Substitutions in a minibinder against acetolactate synthase

The target is acetolactate synthase from Pseudomonas, or possibly one domain of it: MARQAHFAIRAENDADVLCKLLNLFALQGWLPAEVHAVQAGEWLQVDLRIAGMPEQRGEVMAERMRSLVSVATVELAFSGC

The starting minibinder has the sequence: SEREAERELERAFGLMMEKAESIEDPELREGFVASLRERFRAARRGDRRGRRRFVRLALVASERVAAWRERRAREAQ

Modelled complex:
């Protein structure tokens, strides 16, 4: 049982947004265990799950996501404690 | 009208600048503001689709700014 970070992201439905989000993880050497992205009208809903991410690391990552203008909201939760 | 559309864009820009205040890292905040200014200029140039997208983005983003402000006020006690 590994502690899992869950990012729930709502962003503009642009072609480059998903790539930008995934690149943030690649630059830090994290590989998401699950990636789910669904178009809903003008929005893209992205859900990412990462095993073993410390809370401080997740909070830094969420701030990086929120600094992207096309990303409207980011919710971060941890599970599996 | 055109005047109302411009006021709506200015209000949206203000909401996004409030979001910028919630970004604690100065380099990230500076990058956000630069990107925001570019998107605002594009919306003002008469791109109606971009205008609607910009206003919609700002409204959704502002839903979380109030929560951030409340938490920061508590931490300042």
């Amino acid at each position: 049982m590994a502690r899992q970070a869950h990012f729930a992201i709502r962003a503009e439905n642009d072609a480059d947004v998903l790539c930008k989000l995934l690149n943030l993880f690649a630059l830090q050497g994290w590989l998401p265990a699950e990636v789910h992205a669904v178009q809903a009208g003008e929005w893209l809903q992205v859900d990412l799950r990462i095993a073993g991410m410390p809370e401080q690391r997740g909070e830094v990552m969420a701030e990086r996501m929120r600094s992207l203008v096309s990303v409207a909201t980011v919710e971060l939760a941890f599970s599996g404690c | 009208s055109e005047r109302e559309a411009e006021r709506e864009l200015e209000r949206a820009f203000g909401l996004m600048m409030e979001k910028a205040e919630s970004i604690e890292d100065p380099e990230l905040r500076e990058g956000f503001v630069a990107s925001l200014r570019e998107r605002f200029r594009a919306a003002r140039r008469g791109d109606r689709r971009g205008r609607r997208r910009f206003v919609r983005l700002a409204l959704v983003a502002s839903e979380r700014v109030a929560a951030w402000r409340e938490r920061r006020a508590r931490e300042a006690q």

All structures and binding effects described here are predictions, and experiments might show something different.

The first mutant changes glutamate 24 to leucine in a binder loop. The glutamate's backbone hydrogen-bonds to the target's Glu63, with their negative charges close together. Predicted binding is essentially unchanged, and the starting design remains the current lead. Leucine keeps the backbone bond and removes the repulsion, but the binder's Ile23 loses contact with that glutamate, perhaps cancelling any gain.

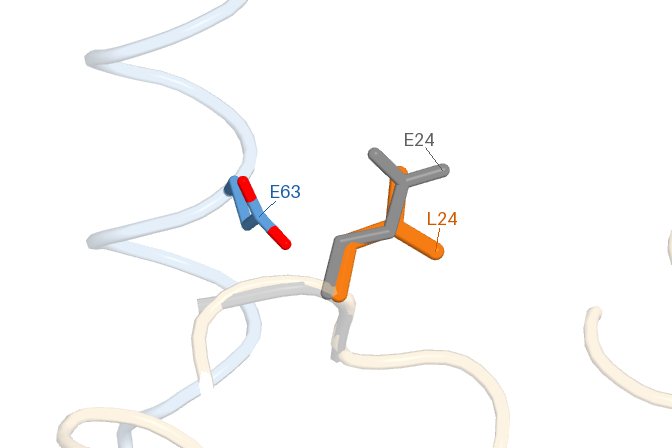
Glutamate 24 to leucine beside the target's Glu63, with the old side chain gray, the new one orange and the target residue blue. Each close-up shows one of several predicted models, with close polar atoms joined by dashes; the text follows the consensus of the predictions, so the two can differ.

In the binder's third helix, arginine 64 to glutamine replaces a residue that rests on the target's Thr73 and forms a salt bridge with its Glu75. The substitution is predicted to strengthen binding and is carried forward. Glutamine stays against Thr73 and hydrogen-bonds to Glu75 and the target's Val74 backbone. A neutral side chain may settle against this strand more readily than the long, charged arginine.

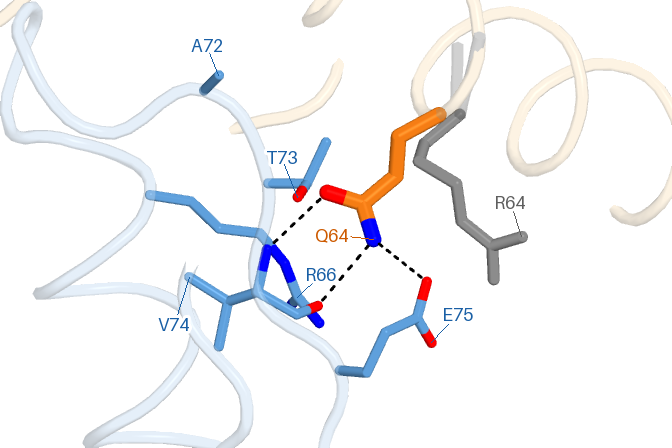
Arginine 64 to glutamine, with the target's Thr73, Val74 and Glu75.

Arginine 39, in the binder's second helix, pairs with the target's Glu12 and hydrogen-bonds to its Ser70. Changing it to glutamine is predicted to weaken binding greatly. Both interactions give way to simple contact with the target's Val69, which the binder's Ser35 no longer touches. The site probably needs arginine's charge and reach.

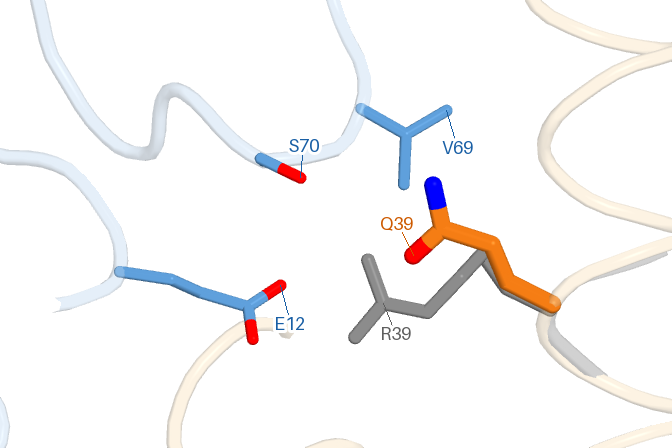
Arginine 39 to glutamine, with the target's Glu12, Val69 and Ser70.

The next mutant combines serine 22 to aspartate in the first helix with arginine 56 to tyrosine and alanine 61 to valine in the third. On the target, the serine grazes Glu63, the arginine lies against Trp43 and salt-bridges Glu42, and the alanine meets Ala72. This mutant is predicted to bind far worse. No reliable bound arrangement emerges, so contacts cannot explain the loss or assign it to one substitution.

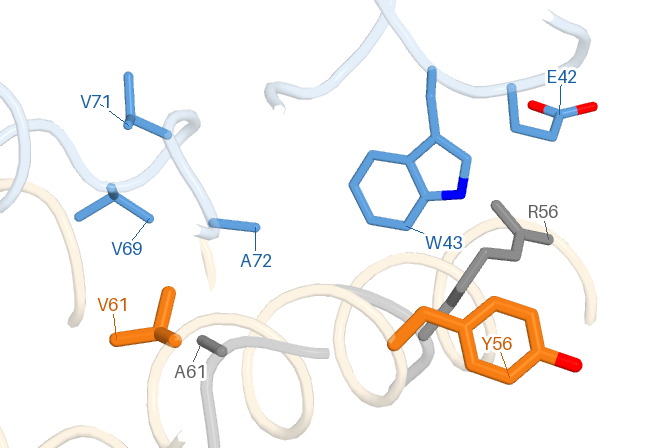
Arginine 56 to tyrosine and alanine 61 to valine, overlaid on the current lead's pose near the target's Glu42, Trp43 and Ala72.

Arginine 53 to methionine alters a third-helix residue that forms salt bridges with the target's Glu12 and Asp14. Predicted binding hardly moves, and the current lead stands. Methionine lies against the target's Glu12, Glu42 and Trp43, and the binder's Leu57 also reaches that tryptophan, while its Lys19, Ile23 and Glu24 lose contacts. The new packing may offset the lost interactions.

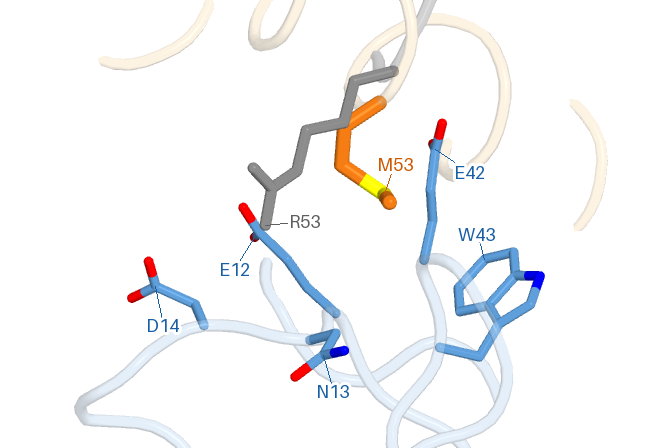
Arginine 53 to methionine, with the target's Glu12, Asp14, Glu42 and Trp43.

Serine 22 to lysine, serine 35 to tryptophan and alanine 61 to leucine together alter all three helices. The original residues respectively brush the target's Glu63, rest on its Val69 and meet its Ala72. The combination is predicted to bind much more weakly, and it cannot be placed on the target with confidence. Each side chain grows, so crowding is plausible, although its source is unresolved.

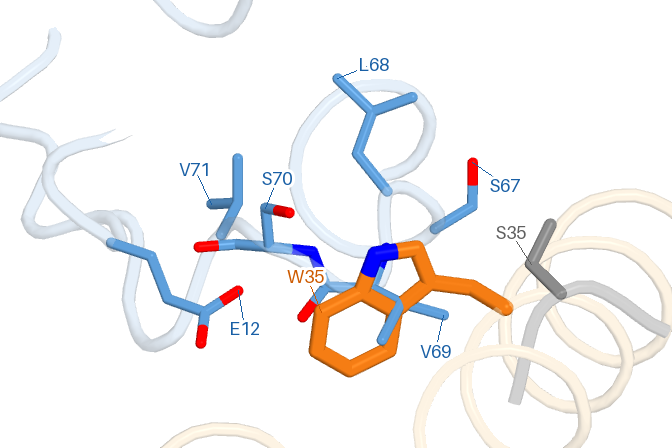
Serine 35 to tryptophan, overlaid on the current lead's pose near the target's Leu68, Val69 and Ser70.

Another mutant carries glutamate 24 to aspartate, leucine 28 to tyrosine and arginine 56 to glutamine. The leucine, in the second helix, lies across the target's helical Glu63, Arg64 and Ser67; the glutamate bonds to the target's Glu63, and the arginine meets its Glu42 and Trp43. The mutant is predicted to bind worse. Tyrosine retains only the target's Arg64, aspartate has no lasting contact, and glutamine just skims Trp43. Although the binder's Arg53 gains a salt bridge to the target's Glu42, binder residues Ile23 and Asp25 let go of Glu63. A looser hold on the target helix may explain the combined effect.

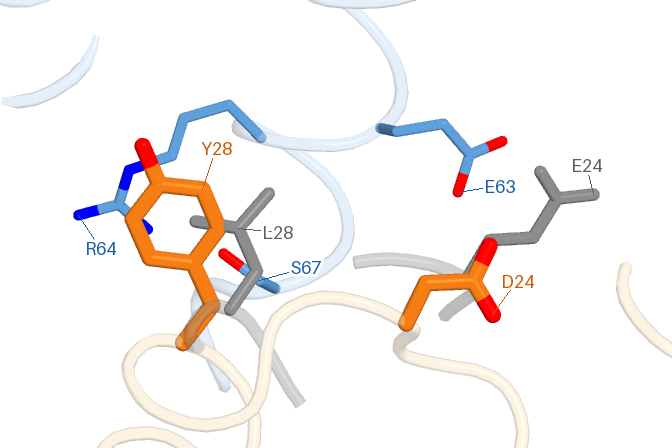
Leucine 28 to tyrosine and glutamate 24 to aspartate, with the target's Glu63, Arg64 and Ser67.

Isoleucine 23 to leucine and aspartate 25 to serine, both in the loop, come with serine 35 to glutamate in the second helix. On the target, the isoleucine touches Glu63 and Ser67, the aspartate's backbone bonds to Glu63, and the serine rests on Val69. This mutant is predicted to bind more tightly and becomes the current lead. The binder's Leu23 now meets the target's Arg66 and Ser67, Ser25 preserves the backbone bond, and Glu35 adds a hydrogen bond to the target's Val69 backbone. That bond, the shifted packing and a less acidic loop could each contribute, but their effects are not separated.

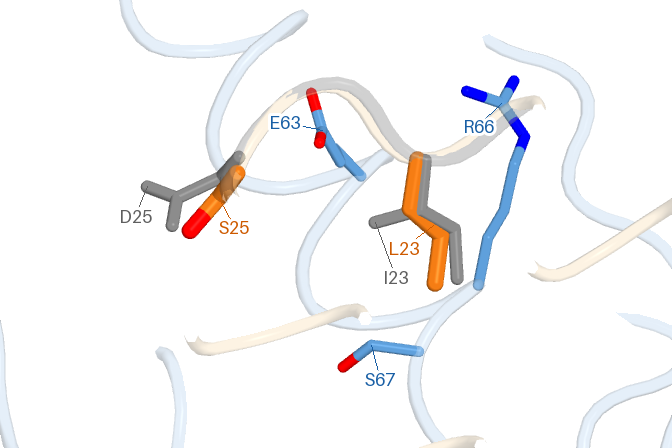
Isoleucine 23 to leucine and aspartate 25 to serine, with the target's Glu63, Arg66 and Ser67.

Methionine 16 to phenylalanine, in the first helix, is joined by glutamate 24 to alanine and glutamine 64 to phenylalanine. The methionine scarcely reaches the target's Val69, the glutamate bonds to its Glu63, and the glutamine engages its strand from Thr73 to Glu75. Together these are predicted to weaken binding sharply. Without a dependable model of the complex, the cause remains open.

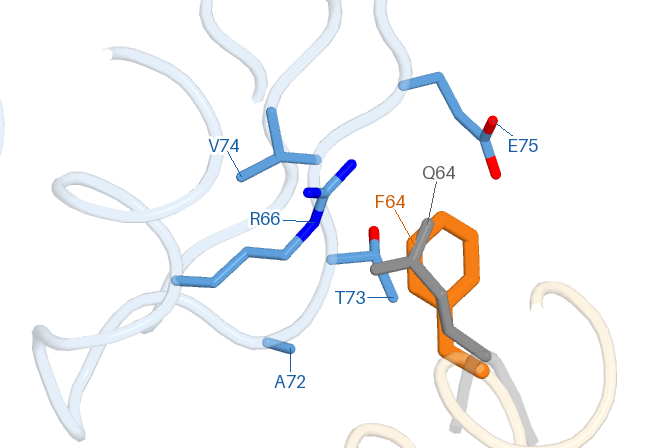
Glutamine 64 to phenylalanine, overlaid on the current lead's pose near the target's Thr73, Val74 and Glu75.

Alanine 61 to serine adds a hydroxyl where the third helix meets the target's Ala72. Binding is predicted to stay about the same, and alanine is retained. Serine only brushes the target's Val71 and Ala72, and the binder's Lys19 releases the target's Arg66. Its small size may be why serine is tolerated.

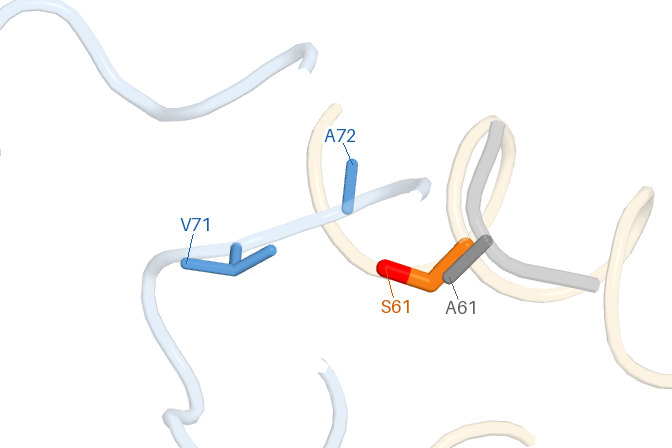
Alanine 61 to serine, with the target's Val71 and Ala72.

Arginine 3 to alanine changes a first-helix residue with no persistent target contact. Predicted binding is much the same, leaving the current lead in place. Alanine likewise finds no partner, as expected outside the interface.

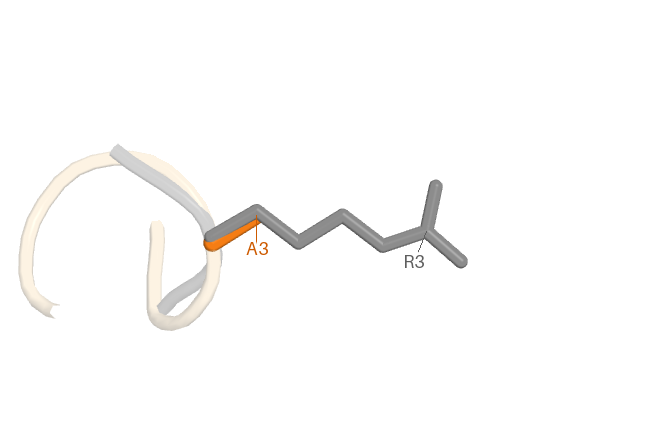
Arginine 3 to alanine, with no target residue near enough to draw.

Glutamate 24 to leucine is now made in the current lead, where the glutamate's backbone still bonds to the target's Glu63. This mutant is predicted to bind far more weakly. Leucine makes no stable contact, and the binder's Lys19 and Leu23 both lose the target's Arg66. The same substitution was neutral in the starting design, so its effect appears to depend on the intervening changes, perhaps those flanking it in the loop.

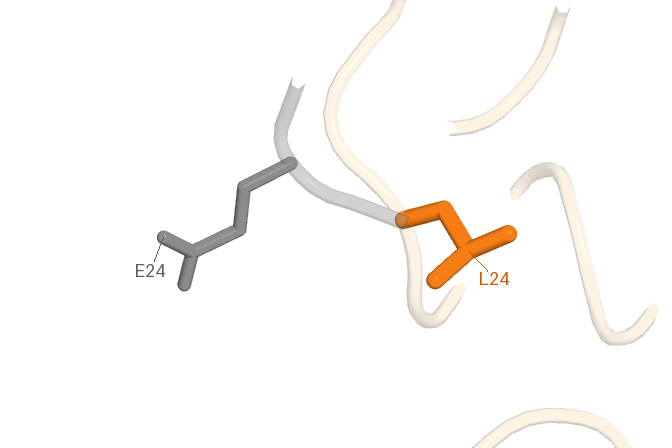
Glutamate 24 to leucine, with the earlier binder overlaid on the new pose and no target residue within drawing range.

Glutamate 18 to aspartate shortens a first-helix side chain that has no regular partner on the target. No appreciable change in binding is predicted, and the substitution is not kept. Aspartate also stays clear of the target, which probably explains the indifference.

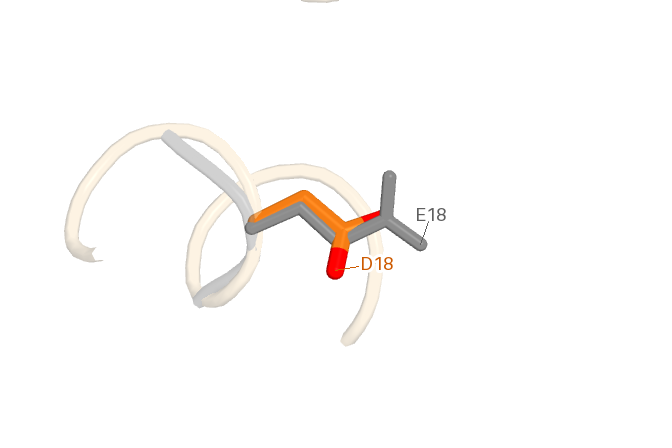
Glutamate 18 to aspartate, with no target residue close enough to show.

Lysine 19 to leucine, glutamate 35 to arginine and glutamine 64 to histidine are made together. All three original residues hydrogen-bond to the target's backbone: the first-helix lysine at Arg66 and Val71, the glutamate at Val69 and the glutamine at Val74. The mutant is predicted to bind much worse, and its position on the target is uncertain. Losing several backbone bonds at once is a possible cause, with no single substitution implicated.

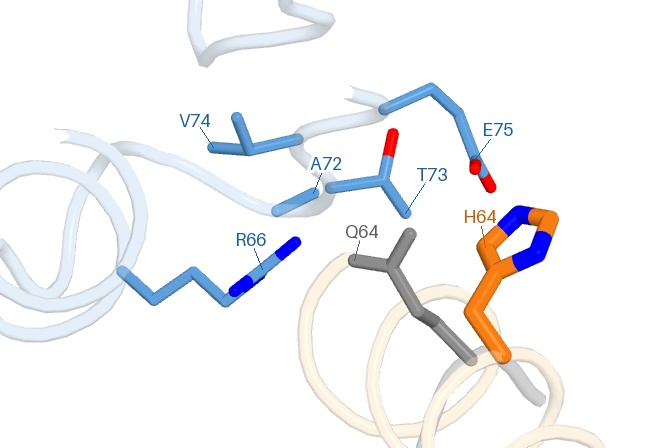
Glutamine 64 to histidine, overlaid on the current lead's pose near the target's Thr73, Val74 and Glu75.

Leucine 57 to serine affects a third-helix residue nestled against the target's Glu12, Val69 and Ala72. It is predicted to weaken binding greatly. Serine hydrogen-bonds to Glu12 but leaves the valine and alanine. The binder's Glu35 loses its bond to the target backbone, although its Arg39 gains contacts with the target's Asp14 and Val69. New polar interactions apparently cannot replace leucine's hydrophobic packing.

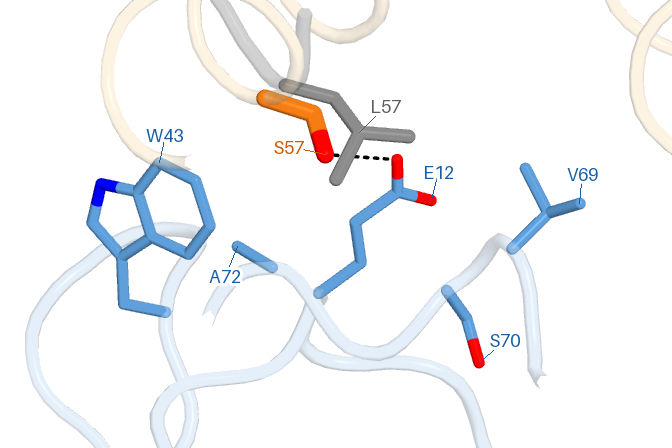
Leucine 57 to serine, with the target's Glu12, Val69 and Ala72.

One helical turn along, valine 60 to tyrosine enlarges a residue seated on the target's Trp43 and Ala72. This mutant is predicted to bind far worse. Tyrosine keeps Trp43 but trades Ala72 for the target's Arg10. The binder's Ala61 also leaves Ala72, and its Gln64 loses the bond to the target's Glu75, suggesting that the ring props the helix away from the strand.

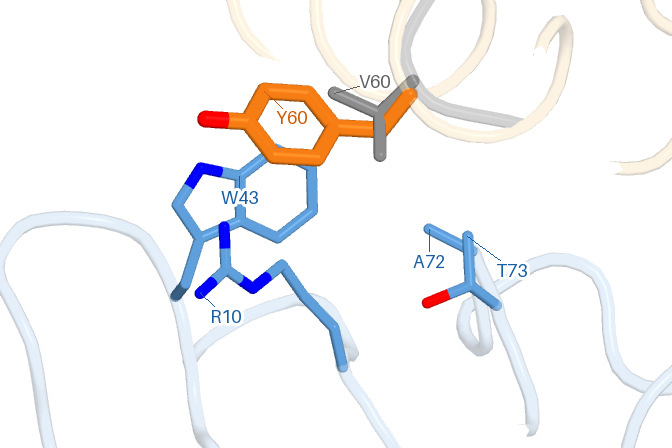
Valine 60 to tyrosine, with the target's Arg10, Trp43 and Ala72.

Leucine 57 to glycine removes the side chain that meets the target's Glu12, Val69 and Ala72. The result is predicted to bind much more weakly. Glycine makes only glancing contact with the target's Trp43 and Ala72, while the binder's Arg39 comes against the target's Val69. As with serine, the likely cost is lost nonpolar bulk.

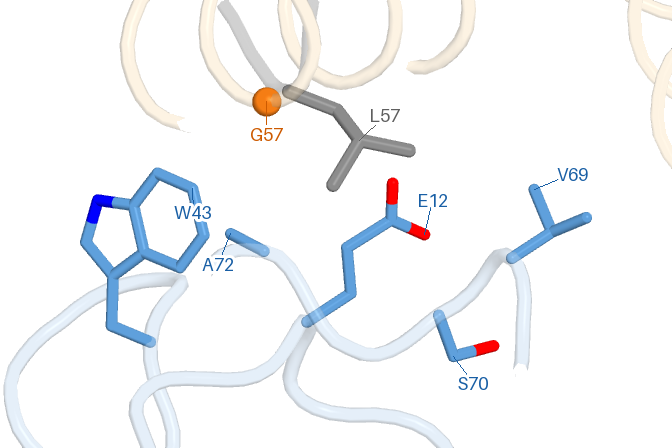
Leucine 57 to glycine, with the target's Trp43, Val69 and Ala72.

Glutamate 24 to arginine reverses the charge of the loop residue whose backbone bonds to the target's Glu63. Predicted binding is comparable, and the current lead is unchanged. Arginine keeps that bond and also lies against Glu63, suggesting that backbone placement matters more here than charge.

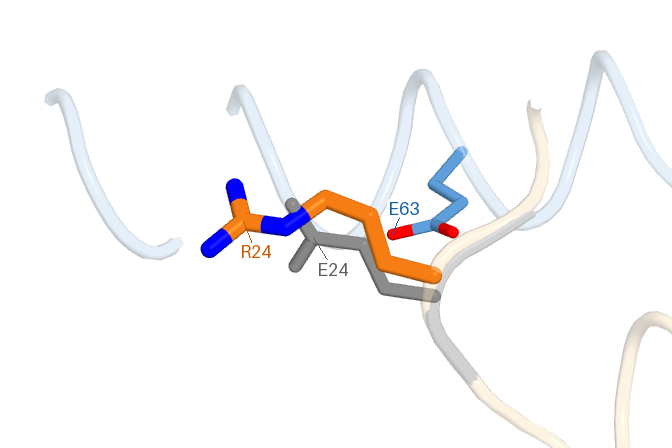
Glutamate 24 to arginine, beside the target's Glu63.

Glutamine 64 to tryptophan replaces the residue that touches the target's Thr73 and hydrogen-bonds to its Val74 and Glu75. The mutant is predicted to bind about equally well, so glutamine stays. Tryptophan gives up the hydrogen bonds and lies against the target's Arg66 and Thr73, where broader packing may compensate.

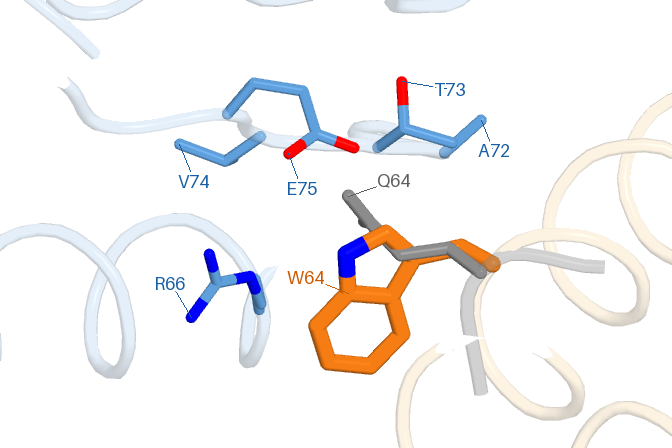
Glutamine 64 to tryptophan, with the target's Arg66, Thr73, Val74 and Glu75.

The best design overall carries isoleucine 23 to leucine, aspartate 25 to serine, serine 35 to glutamate and arginine 64 to glutamine. It is predicted to bind better than the starting design, with a confidently modelled interface. Its sequence is: SEREAERELERAFGLMMEKAESLESPELREGFVAELRERFRAARRGDRRGRRRFVRLALVASEQVAAWRERRAREAQ

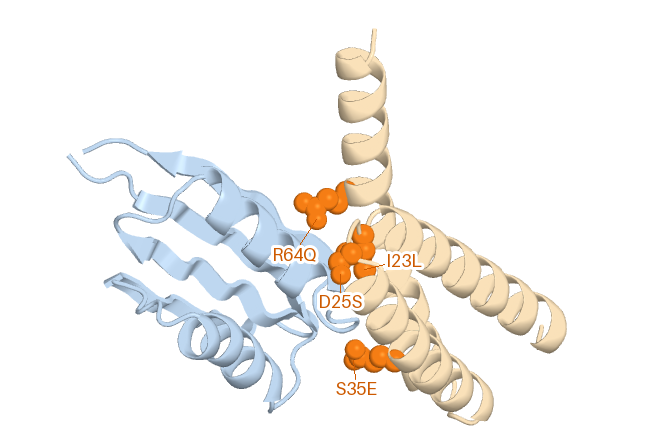
The final complex, with the target pale blue, the binder pale orange and the substituted side chains as orange spheres.

The predictions favor a closely fitted hydrophobic center over the target's Trp43, Val69 and Ala72, with leucine's bulk at binder position 57, a compact valine at 60 and a small residue at 61. The binder's Leu28 and Phe32 extend this packing toward the target helix, although neither is tested alone. Around the center, the predictions favor arginine at 39, facing the target's Glu12 and Ser70, and glutamine or tryptophan over arginine at 64. The binder's Lys19 and Glu35 bond to the target backbone, with their individual worth unresolved, while the loop backbone at 24 and 25 holds the target's Glu63. Position 53 accepts either arginine or methionine, and position 24 either charge. The changes to avoid are shrinking residue 57, placing a large ring at 60, trading arginine 39 for glutamine, and pulling the loop off the target helix, as leucine at 24 appears to do in the improved design.